# Side-chain changes at the interface of a minibinder and a Spirochaetales protein

The target was a zinc/iron-chelating domain-containing protein from Spirochaetales. Its binding site combined a helical surface, where glutamates bordered exposed nonpolar side chains, with neighbouring strands and an arginine-bearing loop near the C-terminus.

Target sequence: MNSEPFYKDGLCFSCTRCSHCCKDEPGIVLLSEQELQDLAKETNLSVEEFTVTYCRWVEKEDGKEYLSLREKSNYDCIFWRSGGCVVYNARPVQCRTYPFWTHLLTDEQTWNKRAEECPGMNKGTVHTKEEIELQLNQYKNRDLICRTWRLQ

Starting sequence of the 86-residue minibinder: QSARERRRRLREAFREELRREYGDEVDELMDLYDNLVFLVERYPGNEEGLRELFERIEERQGEQGVISPATLRRFFERALEQLRRQ

This is the structural model for those sequences.
């Protein structure tokens, strides 16, 4: 409790709509049920059509499979285009909370290394410690669609 | 436990059947199958709606050129039958 995070006085960030900030892992954007519904609405598709067109299943180390957006062959998000994300208004929590992710907030060196690739980091609006931690909680508390190949 | 193991074995047997007929396309077809399993479990009761969806997907795939419309049509009917067995 005595050590405060390096971001105790806040961090600057404003989104520049580049594809580099849309992924927790290369080519993987995990979805909750609400996010699936919101994306389907944004693209004017039924949930069924959106799922079969834009989604795939990813197995994580916990032995469960999670629903993810598909990626392009170069591992960019399937919704990235030269003008940015075409579903920006319906971005999943993963994308909306970038760059305030646990592994990027480990220490200042890690944060600044990512800032070399992301032009919106260390610029723009100040996000307070409290705002940053709220976004970390939103990310951690996602109700992700998952399943196993077992009866539960 | 046996029902879980049965489902896994049925999926793998289905994958082997598809590999014999469709070769290297089997991985993409199995991604589609896994999506269908989710949709039937989460949104049950609309086989006709799923059929209409597959028809629209066939039209899009034909434009992209990866898997032929005829292959997708045969796959979808086999996938629906496989799901009814589960």
């Amino acid at each position: 409790m005595n050590s405060e995070p390096f971001y105790k006085d806040g961090l600057c960030f404003s989104c520049t709509r580049c594809s580099h900030c849309c992924k927790d892992e290369p080519g993987i954007v995990l979805l909750s049920e609400q996010e699936l519904q919101d994306l389907a609405k944004e693209t004017n598709l039924s949930v069924e059509e959106f799922t079969v067109t834009y989604c795939r299943w990813v197995e994580k180390e916990d032995g469960k499979e999670y629903l993810s957006l598909r990626e392009k062959s170069n591992y960019d998000c399937i919704f990235w285009r030269s003008g940015g994300c075409v579903v920006y208004n319906a971005r999943p929590v993963q994308c909306r909370t970038y760059p305030f992710w646990t592994h990027l907030l480990t220490d200042e060196q890690t944060w600044n290394k990512r800032a070399e690739e992301c032009p919106g980091m260390n610029k723009g609006t100040v996000h307070t410690k409290e705002e940053i931690e709220l976004q970390l909680n939103q990310y951690k508390n996602r109700d992700l669609i998952c399943r196993t190949w077992r009866l539960q | 436990q046996s029902a879980r193991e049965r489902r896994r074995r049925l999926r793998e047997a289905f994958r082997e059947e598809l590999r014999r007929e469709y070769g290297d396309e089997v991985d993409e077809l199995m991604d589609l199958y896994d999506n269908l399993v989710f949709l039937v479990e989460r949104y049950p009761g609309n086989e006709e709606g799923l059929r209409e969806l597959f028809e629209r997907i066939e039209e899009r795939q034909g434009e992209q050129g990866v898997i032929s419309p005829a292959t997708l049509r045969r796959f979808f009917e086999r996938a629906l039958e496989q799901l009814r067995r589960q």

In the starting model, binder helix 2 lay across target Thr51, Val52 and Trp57. Helix 3 faced target Glu48, Glu49 and Val52, while helix 1 approached the C-terminal loop. Each variant was made from, and compared with, the best design up to that point, called the parent sequence. All structures and outcomes described here were computed, and none was checked by experiment.

## 1. Leu32Gln + Asn35Gln + Ile57Met

The Leu32Gln + Asn35Gln + Ile57Met variant was predicted to bind far worse than the starting design. Binder Asn35 had hydrogen-bonded to target Trp57 and the backbone of Thr51 and Cys55, while binder Ile57 and, marginally, Leu32 touched target Val52. No reliable complex emerged for the variant. The longer glutamine may have misplaced the amide at position 35, although the three effects could not be separated.

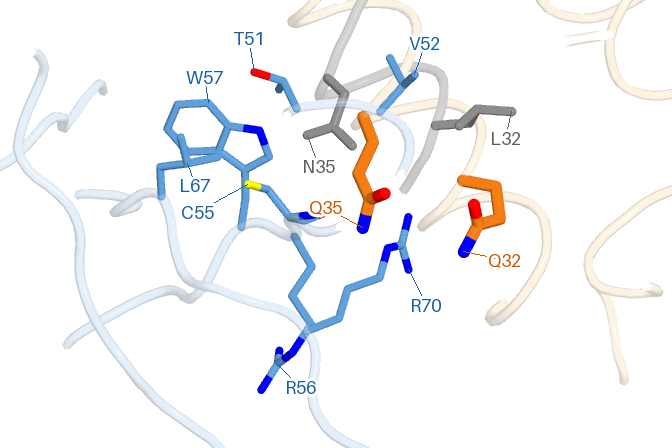
Asn35Gln and Leu32Gln near target Thr51, Val52 and Trp57, with old side chains in gray, new ones in orange and target residues in blue. Throughout, dashed lines are the polar contacts of just the one model drawn; some don't hold up in repeat predictions, and the text doesn't count them.

## 2. Arg7Tyr + Asn35Phe + Arg56Asn

With Arg7Tyr + Asn35Phe + Arg56Asn, predicted binding was far worse, and the binder could not be placed with confidence. Phenylalanine lacked the hydrogen-bonding amide of Asn35 and may have crowded target Thr51 and Trp57. Arg56Asn also removed the charge that had paired with target Glu49, offering a second possible cause.

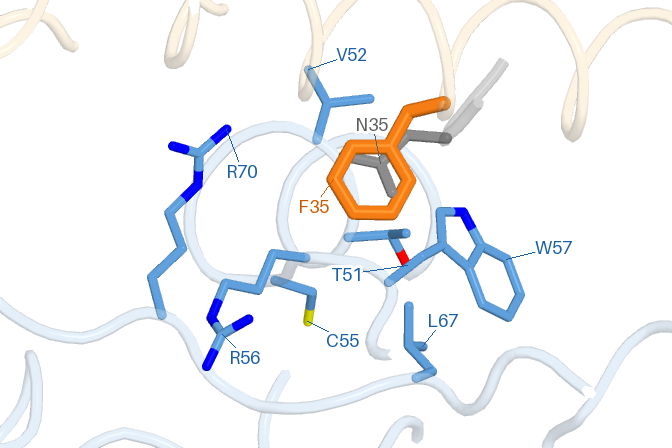
Asn35Phe beside target Thr51, Cys55 and Trp57.

## 3. Leu39Phe

Leu39Phe alone was predicted to bind worse. The leucine, on helix 2, had rested against target Glu48 and Thr51, whereas the variant had no dependable binding geometry. Since both side chains are hydrophobic, the size or flat shape of the ring was the likelier difficulty.

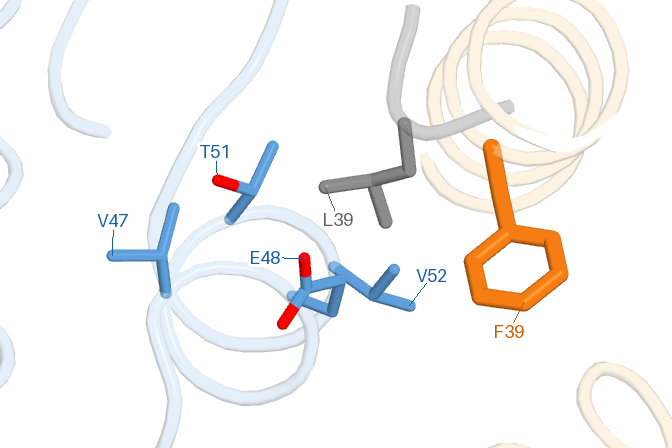
Leu39Phe opposite target Glu48 and Thr51.

## 4. Asp34Glu

Asp34Glu left predicted binding about the same and was not retained. Either acid at this helix 2 position formed a salt bridge and a backbone hydrogen bond with target Arg147, touched Trp57 and lay near the like-charged Glu65. Its contact with target Trp149 disappeared, while binder Arg11 paired with target Glu65 and binder Arg56 settled against target Glu49. These shifts may have offset one another.

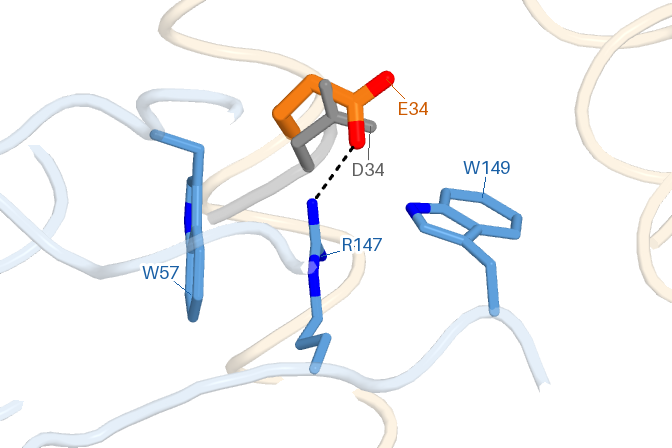
Asp34Glu with target Trp57, Arg147 and Trp149.

## 5. Arg7Met + Asn35Tyr + Leu53Phe

Combining Arg7Met + Asn35Tyr + Leu53Phe gave a design predicted to bind far worse, with no well-defined complex. Aromatic rings replaced both the compact Asn35 and Leu53, which had fitted against target Glu48, Glu49 and Val52. Either could have been too bulky. Binder Arg7 had only grazed target Trp149.

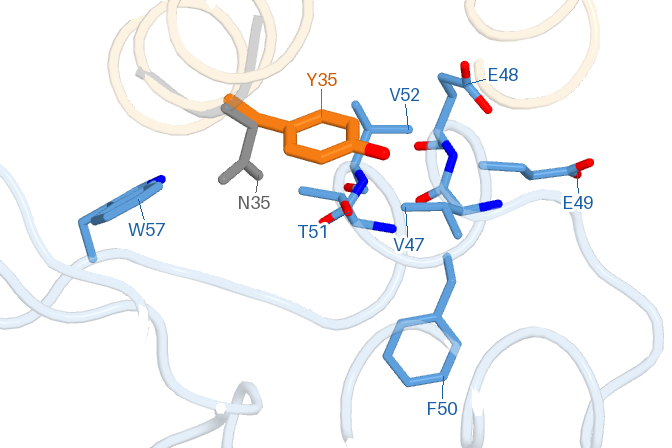
Asn35Tyr near target Thr51, Val52 and Trp57.

## 6. Arg7Gln + Leu39Phe + Arg60Lys

Arg7Gln + Leu39Phe + Arg60Lys was predicted to bind far worse, and its position on the target was uncertain. The decline exceeded that of Leu39Phe alone, suggesting a further cost from the other changes. Lysine preserved the charge at position 60 but, being shorter, may not have reproduced the arginine's salt bridge to target Glu49.

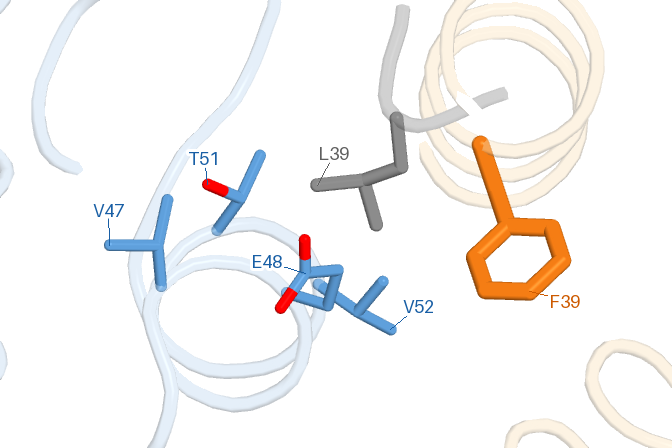
Leu39Phe among target Val47, Glu48, Thr51 and Val52.

## 7. Arg42Gly

Predicted binding worsened with Arg42Gly. The change deleted the side chain that had formed a salt bridge with target Glu33, and no trustworthy arrangement of the two proteins remained. Because glycine also tends to destabilize helices, both the missing charge and a looser helix 2 could have contributed.

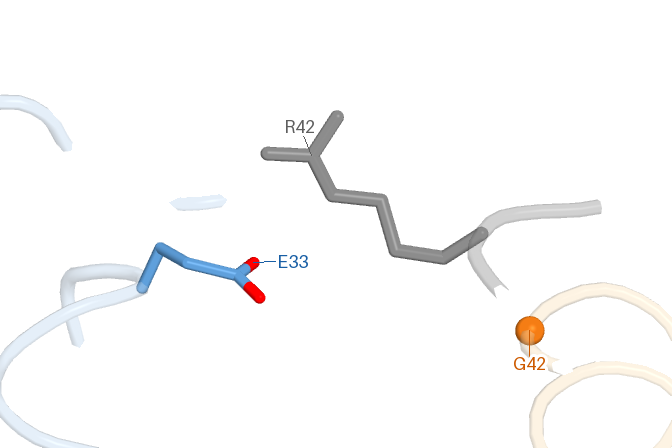
Arg42Gly across from target Glu33.

## 8. Asn35Leu

The Asn35Leu variant was predicted to bind better and became the parent sequence. Leucine gave up the asparagine's hydrogen bonds and lay against target Thr51 and Trp57. Elsewhere, binder Tyr43 gained a hydrogen bond to target Gln37, and binder Asp34 and Arg56 added packing against target Arg147 and Glu49, respectively.

A buried amide must shed its water, and its new hydrogen bonds do not always repay that cost. Leucine probably supplied a nonpolar surface of suitable size, a reading consistent with the poor results of the combinations containing glutamine or an aromatic residue here.

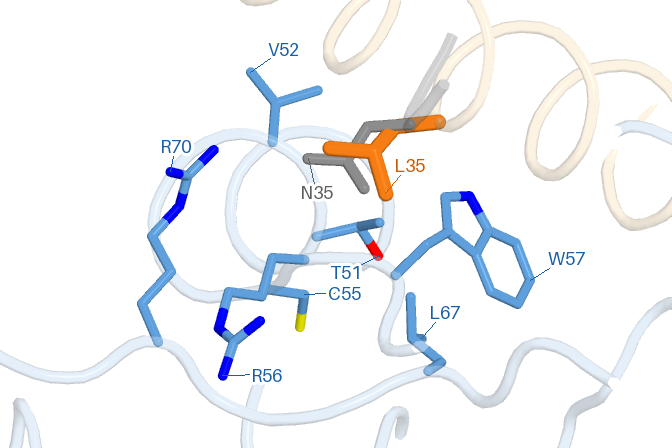
Asn35Leu with target Thr51, Val52, Cys55 and Trp57.

## 9. Glu58Gln

Glu58Gln was predicted to bind worse than the new parent sequence. Neither side chain at this helix 3 position made lasting contact with the target, yet binder Leu35 lost its contact with target Thr51, and binder Tyr43 its hydrogen bond to target Gln37. The effect of removing the charge was presumably indirect.

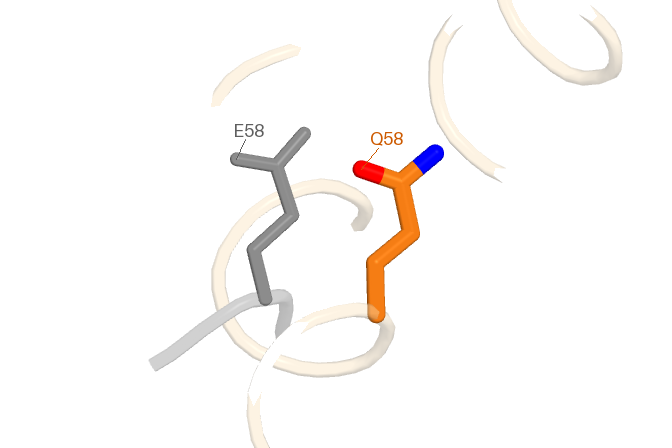
Glu58Gln on the binder, with no target residue near enough to be drawn.

## 10. Ile57Val

Ile57Val made predicted binding worse. Both residues reached target Val52 from helix 3, so the contacts did not account for the difference. With one carbon fewer, valine may have filled the space less completely.

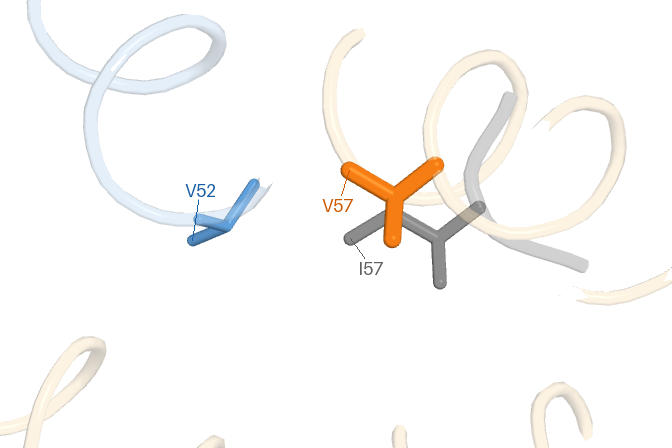
Ile57Val next to target Val52.

## 11. Arg7Trp

For Arg7Trp, the prediction was worse binding. Tryptophan leaned on target Trp149 from helix 1, as arginine had in the parent sequence. Binder Leu35 gained contact with target Val52, while binder Arg56 lost its packing against target Glu49. This exchange offered no clear explanation.

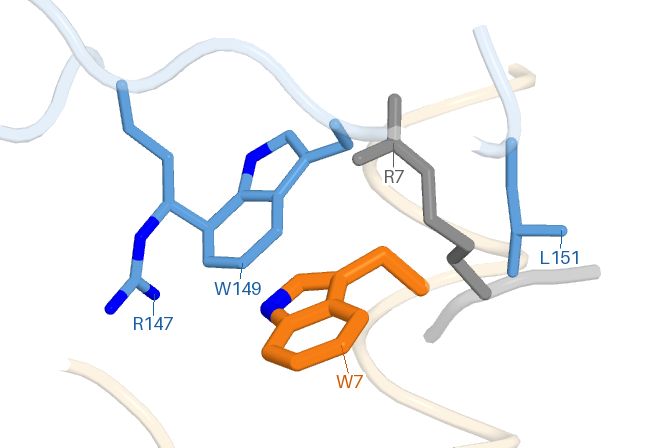
Arg7Trp near target Arg147, Trp149 and Leu151.

## 12. Leu36Pro + Leu39Arg + Leu53Phe

Together, Leu36Pro + Leu39Arg + Leu53Phe led to far worse predicted binding and no credible complex. Binder Leu36 had only brushed target Val52, but proline could have distorted helix 2. Arginine placed a long, charged chain where Leu39 had met target Glu48 and Thr51, and phenylalanine added bulk at position 53. Any of these could have been responsible.

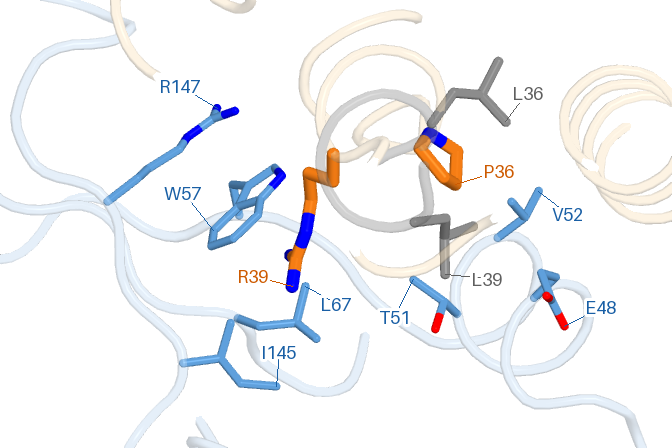
Binder changes Leu39Arg and Leu36Pro near target Glu48, Thr51 and Val52.

## 13. Leu35Trp

Leu35Trp was predicted to bind far worse. Leucine had fitted against target Thr51 and Trp57, but the tryptophan variant could not be positioned reliably. This isolated change supported the size limit suggested by the earlier combinations containing phenylalanine or tyrosine at position 35.

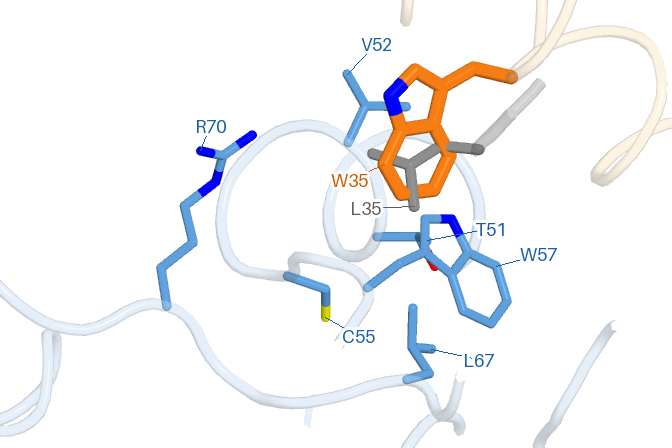
Leu35Trp beside target Thr51, Cys55 and Trp57.

## 14. Arg42Tyr

Far worse binding was predicted for Arg42Tyr, whose placement on the target was unresolved. Tyrosine could not reproduce the salt bridge to target Glu33. As both glycine and a large neutral residue had fared poorly, arginine's positive charge and reach probably mattered more than its volume.

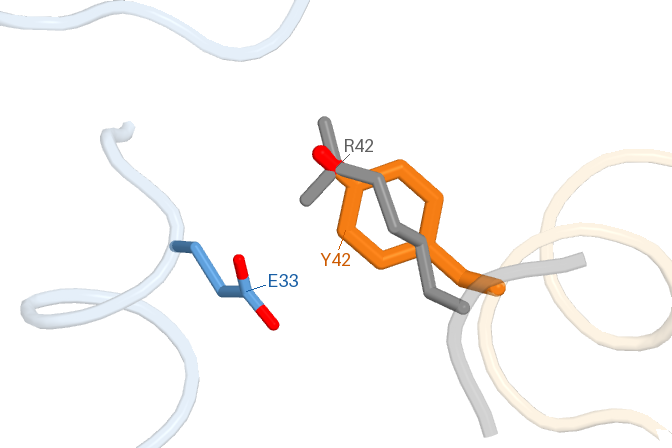
Arg42Tyr opposite target Glu33.

## 15. Arg4Lys + Glu12Asp + Leu39Thr

The Arg4Lys + Glu12Asp + Leu39Thr variant was predicted to bind far worse and gave no dependable complex. The first two changes conserved charge at helix 1 positions that scarcely reached the target's C-terminal end. The smaller, more polar threonine, replacing leucine against target Glu48 and Thr51, was a plausible cause but was never examined alone.

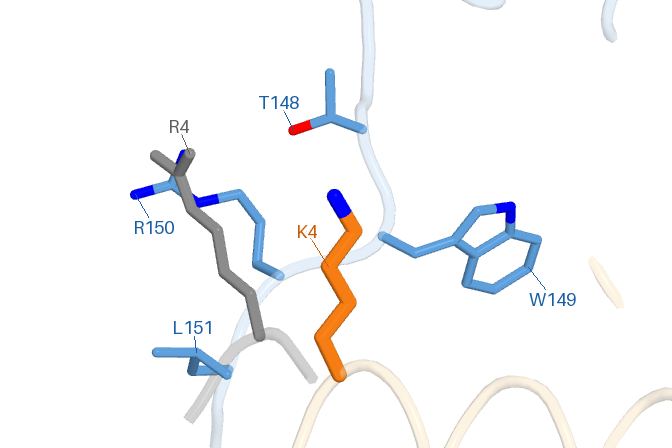
Arg4Lys near target Thr148 and Trp149.

## 16. Arg4Glu + Asp34Glu + Leu39Ile

With Arg4Glu + Asp34Glu + Leu39Ile, the design was predicted to bind better, and all three changes joined Leu35 in the parent sequence. Binder Glu4 made no persistent contact, where arginine had skimmed target Thr148 and Trp149. Glu34 kept the salt bridge to target Arg147 and added a backbone hydrogen bond with Trp57, while Ile39 preserved the packing against target Glu48 and Thr51.

Nearby, binder Phe38 reached target Leu67, binder Leu35 exchanged target Trp57 for Val52, and binder Tyr43 lost its bond to target Gln37. Asp34Glu had been neutral in an earlier background, and the gain could not be assigned to any one change.

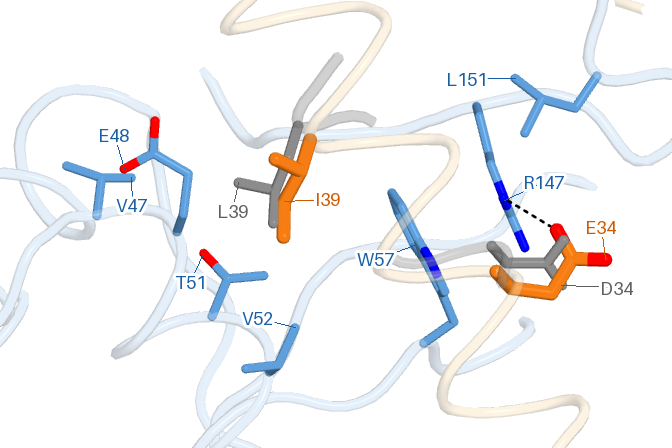
Asp34Glu and Leu39Ile with target Glu48, Thr51, Trp57 and Arg147.

## 17. Glu4Arg + Glu34Asp + Gln61Arg

Glu4Arg + Glu34Asp + Gln61Arg was predicted to bind far worse. Position 4 stayed clear of the target, the shorter Asp34 hardly reached target Trp57 and Arg147, and binder Phe38 lost target Leu67. Unlike the glutamine it replaced, Arg61 hydrogen-bonded to the backbone of target Val52, but it also approached target Arg70. That repulsion and the lost salt bridge at position 34 may have outweighed the new bond.

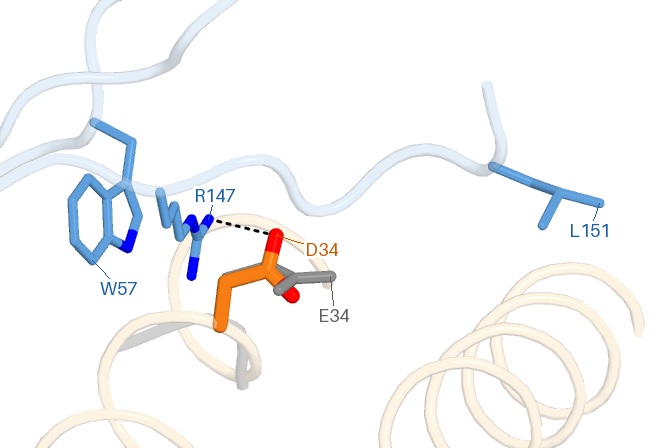
Glu34Asp beside target Trp57, Arg147 and Leu151.

## 18. Arg56Tyr

Better binding was predicted for Arg56Tyr, which was carried into the parent sequence. Arginine had formed a salt bridge with target Glu49. Tyrosine still lay against that residue, but also covered target Val52 and hydrogen-bonded to Thr53. Binder Leu53 gained contact with Val52 as binder Leu35 lost it, and the salt bridge from binder Arg60 to Glu49 disappeared. A ring that buried nonpolar surface while offering a hydroxyl appeared more valuable here than charge pairing.

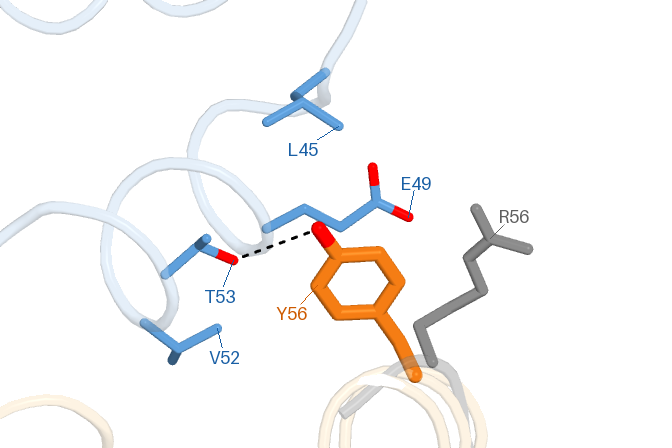
Arg56Tyr with target Leu45, Glu49, Val52 and Thr53.

## 19. Arg8Asp

Predicted binding was essentially unchanged by Arg8Asp, so the parent sequence was kept. Arginine on helix 1 had lain against target Arg150, whereas aspartate only grazed Arg150 and Trp149; binder Arg11 gained contact with the latter. Despite its complementary charge, aspartate formed no salt bridge, perhaps because it was too short.

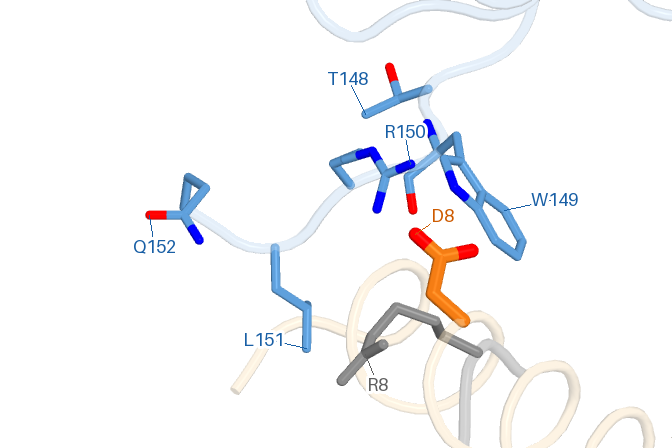
Arg8Asp near target Trp149 and Arg150.

## The resulting design and the target's preferences

Variant 18 was the best overall and was predicted to bind far better than the starting design, with a confidently modelled interface. It carried Arg4Glu + Asp34Glu + Asn35Leu + Leu39Ile + Arg56Tyr.

Final sequence: QSAEERRRRLREAFREELRREYGDEVDELMDLYELLVFIVERYPGNEEGLRELFEYIEERQGEQGVISPATLRRFFERALEQLRRQ

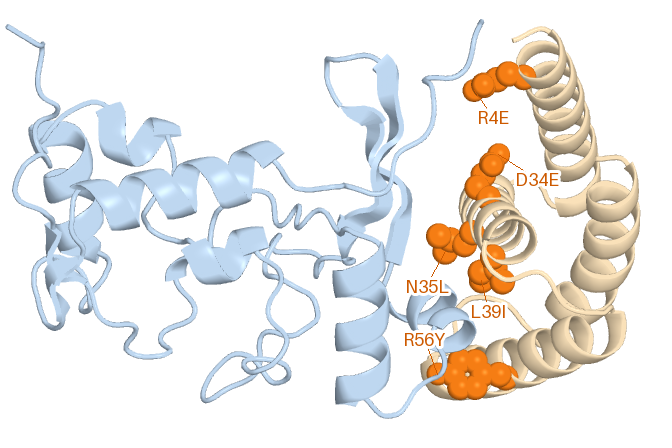
The whole final complex, with the target in pale blue, the binder in pale orange and side chains that differ from the start as orange spheres.

The predictions favored a closely fitted hydrophobic centre on helix 2: leucine at binder position 35 against target Thr51 and Cys55, and isoleucine or leucine at 39 against target Glu48 and Thr51. Binder Phe38, never varied, lay among target Leu36, Thr51, Trp57, Leu67 and Ile145. On helix 3, the preferred set was Leu53, Tyr56 and Ile57 around target Val52, with the tyrosine also hydrogen-bonding to target Thr53.

Complementary charges flanked this centre. The models favored arginine at binder position 42 for target Glu33, which also hydrogen-bonded to binder Tyr43. An acid at position 34 faced target Arg147, and the final glutamate reached Arg150 as well.

The predictions argued against aromatic bulk at positions 35 and 39, loss of the charge at 42, and a shorter side chain at 57. Neutralizing Glu58 and placing tryptophan at 7 were also unfavorable, for unclear reasons. Evidence against polar residues at 39, phenylalanine at 53, proline in helix 2 and a positive charge near target Arg70 was less direct, since each appeared only alongside other changes.